Scientist: The target is a bacterial enoyl-CoA hydratase/isomerase family protein.

Target sequence: MFRRLVEFSRPTVCAVQGNCLGGGCELATFCDIVIASESAKFGQPEVRVGVFPPVAAAWWPLLPSSKRAVELLLTGEIVDAKSALEAGIINRVVPDAALQEETEKTLKSLAKSSAAVLAHTKRALSVPLRQIFLKSLEEIERLYLEELMKTHDAEEGLKAFLEKRKPQWRDG

Starting minibinder sequence: SYSDMTSEELREFARNFVGVDPEYAEIEVYRDPNGNVAAFVEINDPELPDILVVLPFSDPDTPSFFNLYGWKKE

The predicted pose of the binder on its target:
Amino acid sequence: MFRRLVEFSRPTVCAVQGNCLGGGCELATFCDIVIASESAKFGQPEVRVGVFPPVAAAWWPLLPSSKRAVELLLTGEIVDAKSALEAGIINRVVPDAALQEETEKTLKSLAKSSAAVLAHTKRALSVPLRQIFLKSLEEIERLYLEELMKTHDAEEGLKAFLEKRKPQWRDG
Amino acid sequence: SYSDMTSEELREFARNFVGVDPEYAEIEVYRDPNGNVAAFVEINDPELPDILVVLPFSDPDTPSFFNLYGWKKE
């Protein structure tokens, strides 16, 4: 799923309603254009369960004005759509009833240009992605699997989450 | 409830949300182990650019799933 999204040579548009958290938030915020309904919630709460989101850790710090996005990754804070927009992880917020209409307007705007030009434009926009993000992601995934997942607290956090209990941290 | 919908029901919901003619859309549905859904609507309309629309759907009561690589195609 995700690798195909990264390599997709055409524009990607995401429309978000409801809770967009964890892996779903990584998926959504990686798209080129992200439109959210006003009631949507966003966050990467992985740190609160003893892990971190590798894709968001590789992607969000590369965004312009990434200070708030980095804070969201470190705190695990869940925020409303307006705060996600201010953090720079999504493009637009619209009333819940207008989500479908705004998505359609975005597709129509993209349709005003040549499909071949859009594909080449997307390919050009992907150059820093291939040079920076993919290399960063590879190292971050090694950190996750070879270091983080060997800690007591990563195992405890995931177990506590599945068992619906409070984790007992040992800070190691 | 998205977690209770069949793959065909989810494809129809996604198609209607995007408002694309069925002959001009290819739709893949993915689920995580907790029942959250993502629909990928690939538009192949001769009057539109080839576009991918991604629709992540969750129910209010369905817990988040943290492993993005754990989503499975249906």

All structures and binding effects here are computed predictions, not measurements.

The first trial puts F17Y, Y30F and F66K into the binder. Helix residue F17 rests on target A15, L99, Q100 and T103, strand residue Y30 on target M1, and loop residue F66 on target P45, E46, V49 and F161. Does the variant bind more poorly than our baseline, the starting design?

Colleague: Yes, it is predicted to, so the baseline stays. Y17 trades target A15 and T103 for Q17, F30 still meets M1, and K66 only grazes E46 and F161. Reduced nonpolar packing may contribute, but no single mutation can be blamed.

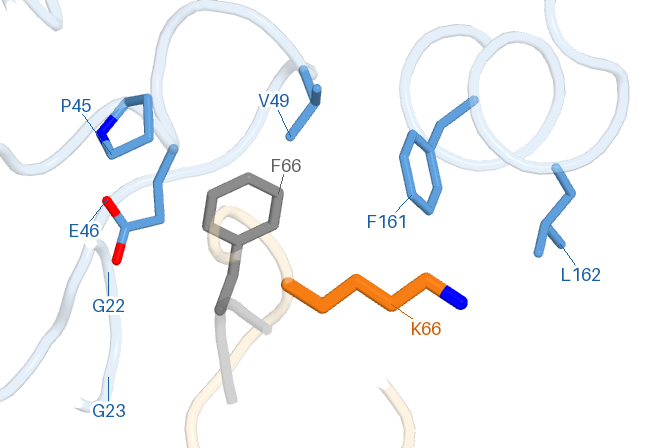
Binder F66K near target P45, E46, V49 and F161, with the old side chain gray, the new one orange and target residues blue. Throughout, dashed lines are the polar contacts of just the one model drawn; a bond that most other predictions lack is treated as absent in the text.

Scientist: Next come F17S, D50N and F66W. Binder F17 and F66 sit as before, and loop residue D50 forms a salt bridge with target R10. Would these mutations give a firmer hold?

Colleague: No, the predicted hold is about the same, and they are not kept. N50 lies against target F8 and R10 without the bridge, while S17 and W66 hardly reach the target. The contacts don't explain why losing so much packing costs so little.

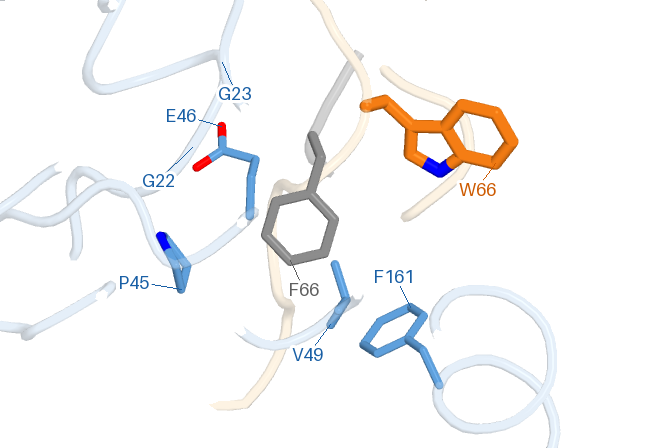
Binder F66W near target G23, P45, V49 and F161.

Scientist: In the binder's third strand, V54 pairs its backbone with target V13 and A15 and touches C14, L27 and C31, while L55 touches target A15. Loop residue Y69 meets target F2 and hydrogen-bonds to E141. Do V54I, L55Y and Y69Q make a better binder?

Colleague: No, a worse one by prediction. I54 reaches target L5 but leaves C14, Y55 hydrogen-bonds to target Q17, and Q69 has no lasting contact. The larger strand residues may fit less well, though I can't separate that from the loop change.

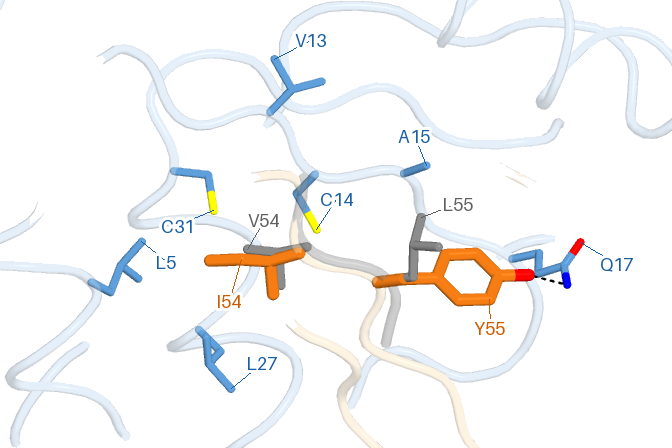
Binder V54I and L55Y near target L5, A15, Q17, L27 and C31.

Scientist: Binder L52, in the same strand, lies on target F8 and T12. Loop residue L68 touches target F2, G23, E26 and V55. Is L52H with L68Y beneficial, detrimental or neutral?

Colleague: Detrimental, the prediction says. H52 keeps its backbone bonds to target P11 and V13 but exchanges T12 for R10. Y68 leaves target G23 and E26, meets P54 and hydrogen-bonds to E141. Polarity at 52 or bulk at 68 could be responsible.

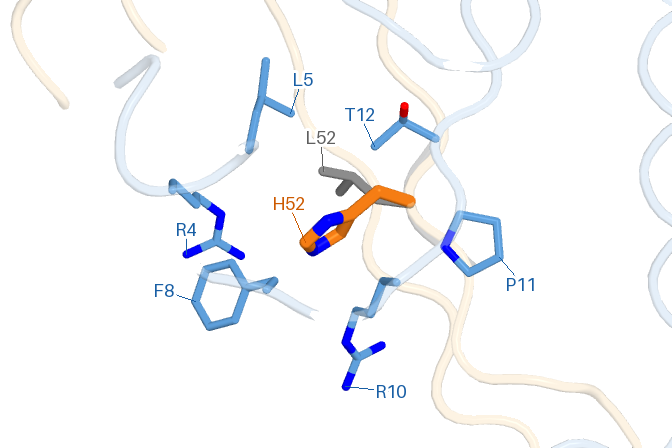
Binder L52H near target F8, R10, P11 and T12.

Scientist: Now take Y2D and L52S. Binder Y2, in a loop, hydrogen-bonds to target Q17, and L52 covers target F8 and T12. Is binding poorer than the baseline's?

Colleague: Yes, it is computed to be poorer. D2 has no stable partner, and S52 keeps the backbone pairing and target F8 but loses T12. Both polar replacements at 52 accompany a decline, suggesting that leucine's nonpolar surface matters.

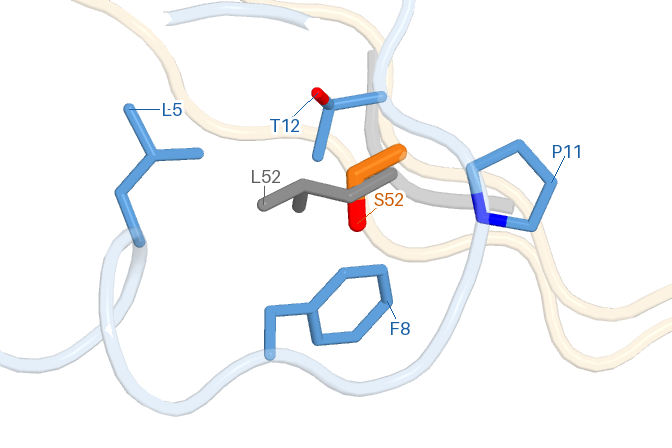
Binder L52S near target L5, F8, P11 and T12.

Scientist: Binder V18, in the helix, just brushes target L107, and third-strand V53 packs against that same leucine. With V18A and V53K, would the binder hold on more firmly?

Colleague: No, far less firmly in the prediction. A18 still brushes target L107, but K53 shifts to target T103, and binder F17 loses its backbone hydrogen bond to target Q100. A charge on this largely nonpolar surface is plausibly costly, although V18A may contribute.

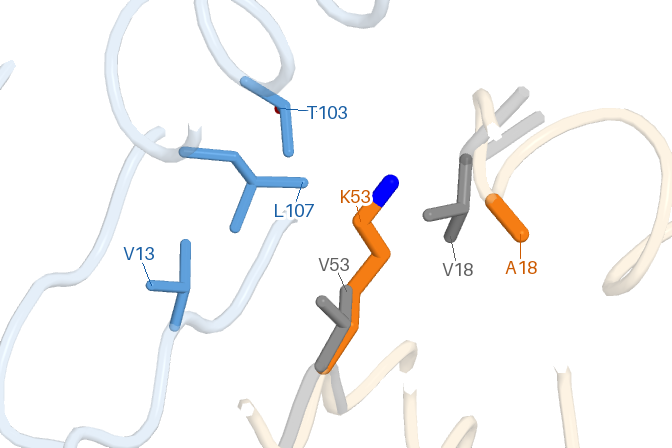
Binder V53K and V18A near target V13, T103 and L107.

Scientist: Binder N16, in the helix, makes a backbone hydrogen bond to target Q100, while loop residues N44 and E74 have no persistent contact. Do N16D, N44S and E74V improve the binder?

Colleague: No, predicted binding is much the same, so the baseline stands. D16 keeps the bond, presumably because it runs through the backbone, and S44 and V74 remain unengaged.

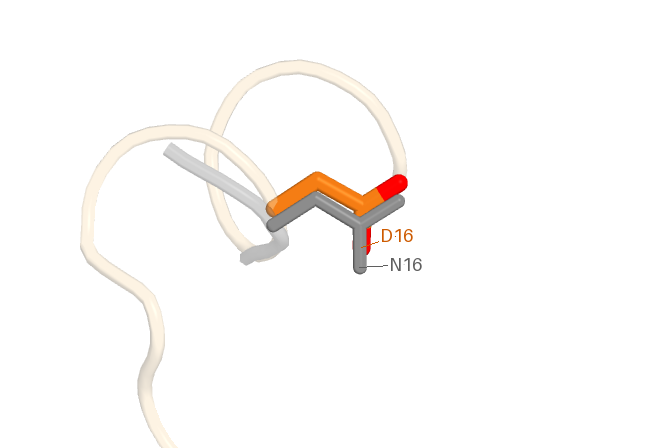
Binder N16D, with no target residue close enough to draw.

Scientist: How would you label E26D, I43V and Y69R: beneficial, detrimental or neutral? In the binder's strands, E26 has no regular partner and I43 skims target L107. Binder Y69 meets target F2 and E141.

Colleague: Neutral by prediction, and they aren't carried forward. D26 skims target R4, V43 loses touch, and R69 only grazes target E141. The tyrosine's contacts therefore seem dispensable, at least in this combination.

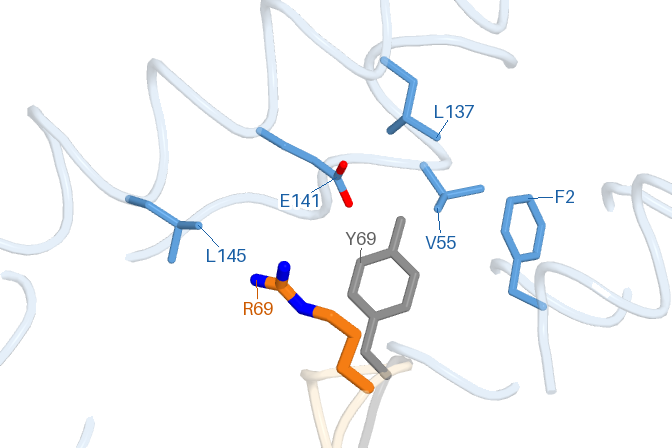
Binder Y69R near target F2, V55, L137 and E141.

Scientist: Another trial combines Y30H, N44S and V54S. Binder Y30 touches target M1, N44 is unengaged, and V54 sits against target C14, L27 and C31. Does this variant bind more weakly than the baseline?

Colleague: Yes, it is predicted to be far weaker. No reliable bound arrangement emerges, so there are no new contacts to describe. N44S was tolerated in an earlier combination. I suspect the small, polar serine facing a hydrophobic patch, but can't exclude Y30H.

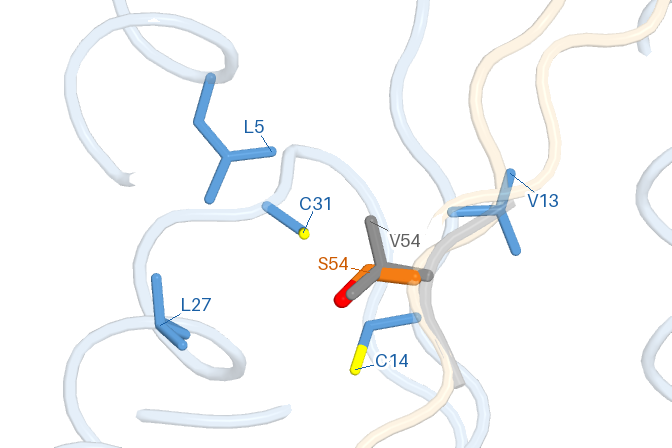
Binder V54S with target V13, C14, L27 and C31.

Scientist: In the binder's loop, F65 shares a backbone hydrogen bond with target G23, and L68 contacts target F2, G23, E26 and V55. Would F65P and L68V tighten the hold?

Colleague: Yes, the modelled hold is firmer, and this becomes the baseline. P65 rests on target V49 and F161. V68 keeps leucine's partners, adds target M1 and L27, and makes a backbone hydrogen bond to target E26. Binder S64 also pairs with target G22. Proline may stiffen the loop while the shorter valine lets it settle closer, though neither is tested alone.

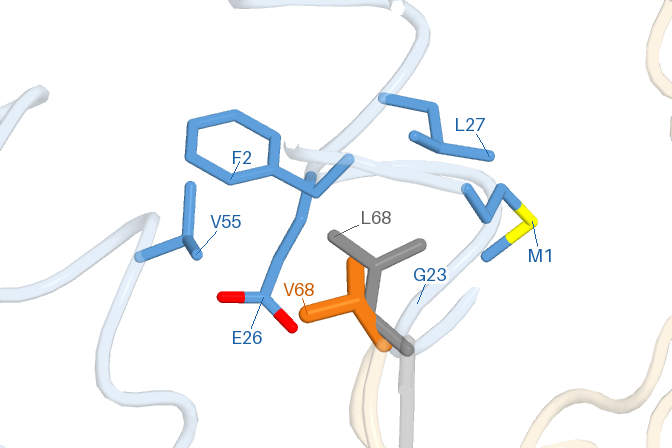
Binder L68V near target M1, F2, G23, E26, L27 and V55.

Scientist: On this baseline, binder loop residues D50 and P63 touch target R10 and F161 respectively, and third-strand P56 touches target C14, V16 and C20. Do D50E, P56V and P63Q make a better binder?

Colleague: Yes, they are predicted to, and all three join the baseline. E50 forms a salt bridge with target R10, and Q63 stays on target F161. V56 contacts target C14, C20, G24 and A28 and pairs its backbone with A15 and Q17. Unlike proline, valine has a backbone NH to donate, which probably extends the strand pairing. Glutamate's longer reach may help too.

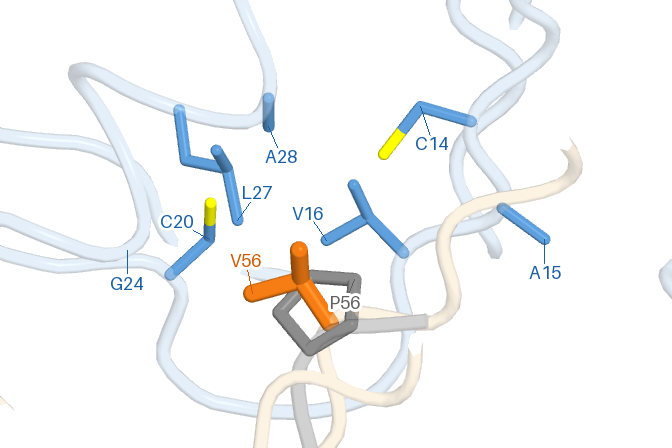
Binder P56V near target C14, A15, C20, G24 and A28.

Scientist: Binder F40, in the second strand, now lies against target M1, R4 and L27, and V54 against target C14, L27 and C31. Is F40M with V54F beneficial, detrimental or neutral?

Colleague: Detrimental, as computed. M40 retains only target R4. F54 keeps valine's contacts and reaches target M1, which binder V68 loses. The new ring may crowd its neighbors, or the ring at 40 may be missed.

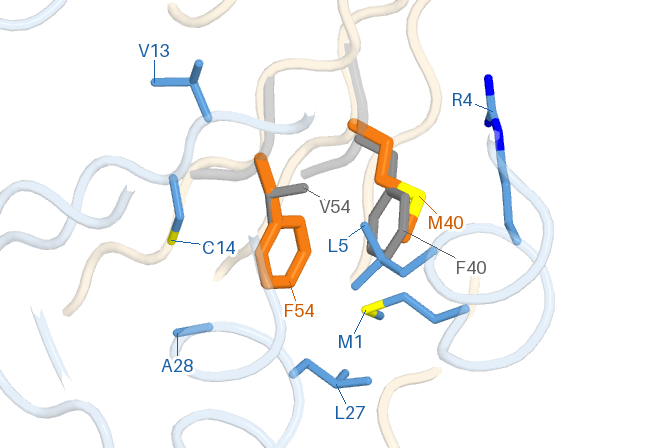
Binder V54F and F40M near target M1, R4, C14 and L27.

Scientist: Binder E28, in the first strand, has a salt bridge with target R4, and loop residue D59 grazes target N19. With E28S and D59L, is binding poorer than the baseline's?

Colleague: Yes, it is expected to be. S28 hydrogen-bonds to target R4, L59 still grazes N19, and binder V56 and F57 lose some packing. A neutral hydroxyl may be an incomplete substitute for the charge pair.

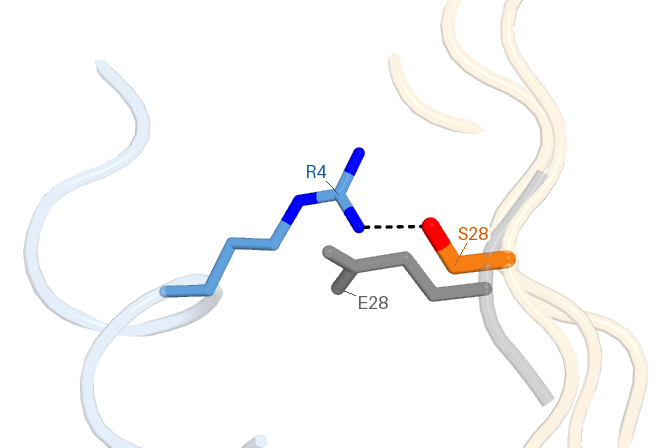
Binder E28S beside target R4.

Scientist: Consider I51Y, V54N and N67D. Binder I51, in the third strand, touches target L107 and L110, and V54 occupies its hydrophobic patch. Loop residue N67 meets target P54 and hydrogen-bonds to Y144. Would the variant grip more firmly?

Colleague: No, the predicted grip is far weaker. Y51 loses target L110, N54 keeps its backbone bonds but loses target L27, and D67 merely brushes target G23. This echoes the V54S trial and suggests that polarity suits 54 badly, though all three positions lose contacts.

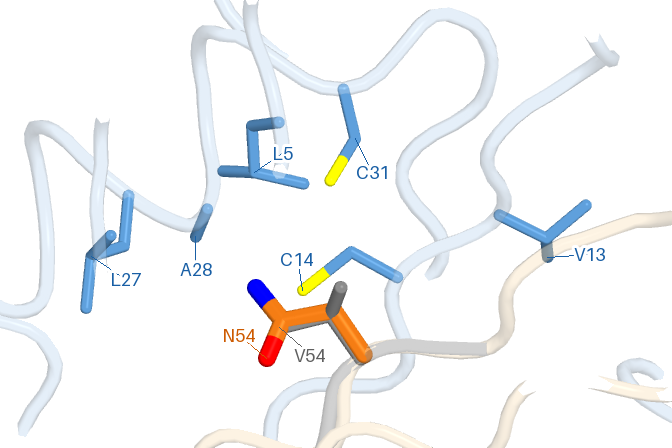
Binder V54N near target V13, C14, L27 and C31.

Scientist: Binder F17 rests on target A15, L99, Q100 and T103, and binder E28 pairs with target R4. Do F17Y and E28Q improve the binder?

Colleague: No, it is predicted to be worse. Y17 engages only target Q100, and Q28 scarcely reaches target R4. The added hydroxyl may displace the ring, and the salt bridge is gone again. Either could explain the decline.

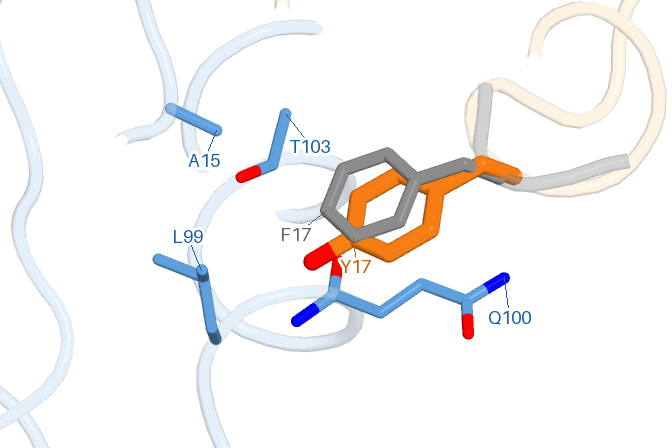
Binder F17Y near target A15, L99, Q100 and T103.

Scientist: Which design comes out best overall?

Colleague: The one carrying D50E, P56V, P63Q, F65P and L68V. It is predicted to bind better than the start, and its interface is modelled with confidence.

Its sequence is: SYSDMTSEELREFARNFVGVDPEYAEIEVYRDPNGNVAAFVEINDPELPEILVVLVFSDPDTQSPFNVYGWKKE

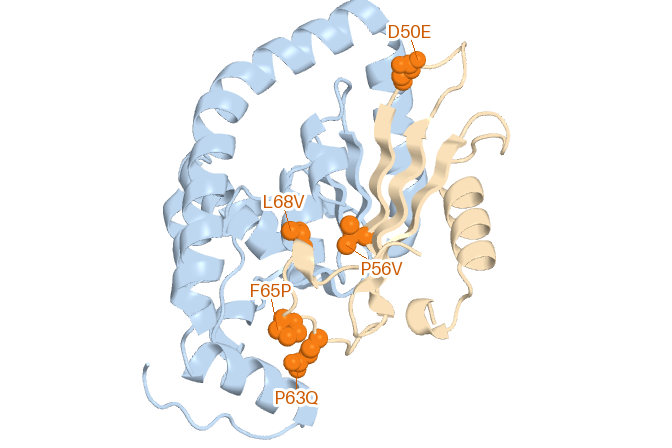
The final complex, with the target pale blue, the binder pale orange and side chains that differ from the start as orange spheres.

Scientist: What does this target want from a binder?

Colleague: The predictions favor a binder strand, residues 51 to 58, whose backbone pairs with target P11, V13, A15 and Q17. They prefer compact nonpolar side chains along it: I51 and V53 against target L107, L52 against target F8, and V54 and V56 around target C14.

Beside that strand, they favor acidic binder residues at 28 and 50, facing target R4 and R10. The best design also keeps F17 against target L99 and Q100, and F40 against target M1 and L27. In the binder's loop, the preferred pair is P65, on target V49 and F161, with V68, near target G23 and E26.

Because the mutations came in groups, advice on any one position is an inference. The largest predicted losses accompany lysine at binder position 53 or a polar residue at 54. The predictions also discourage extra bulk at 54, polar residues at 52, tyrosine at 17, and a proline at 56 that interrupts the backbone pairing.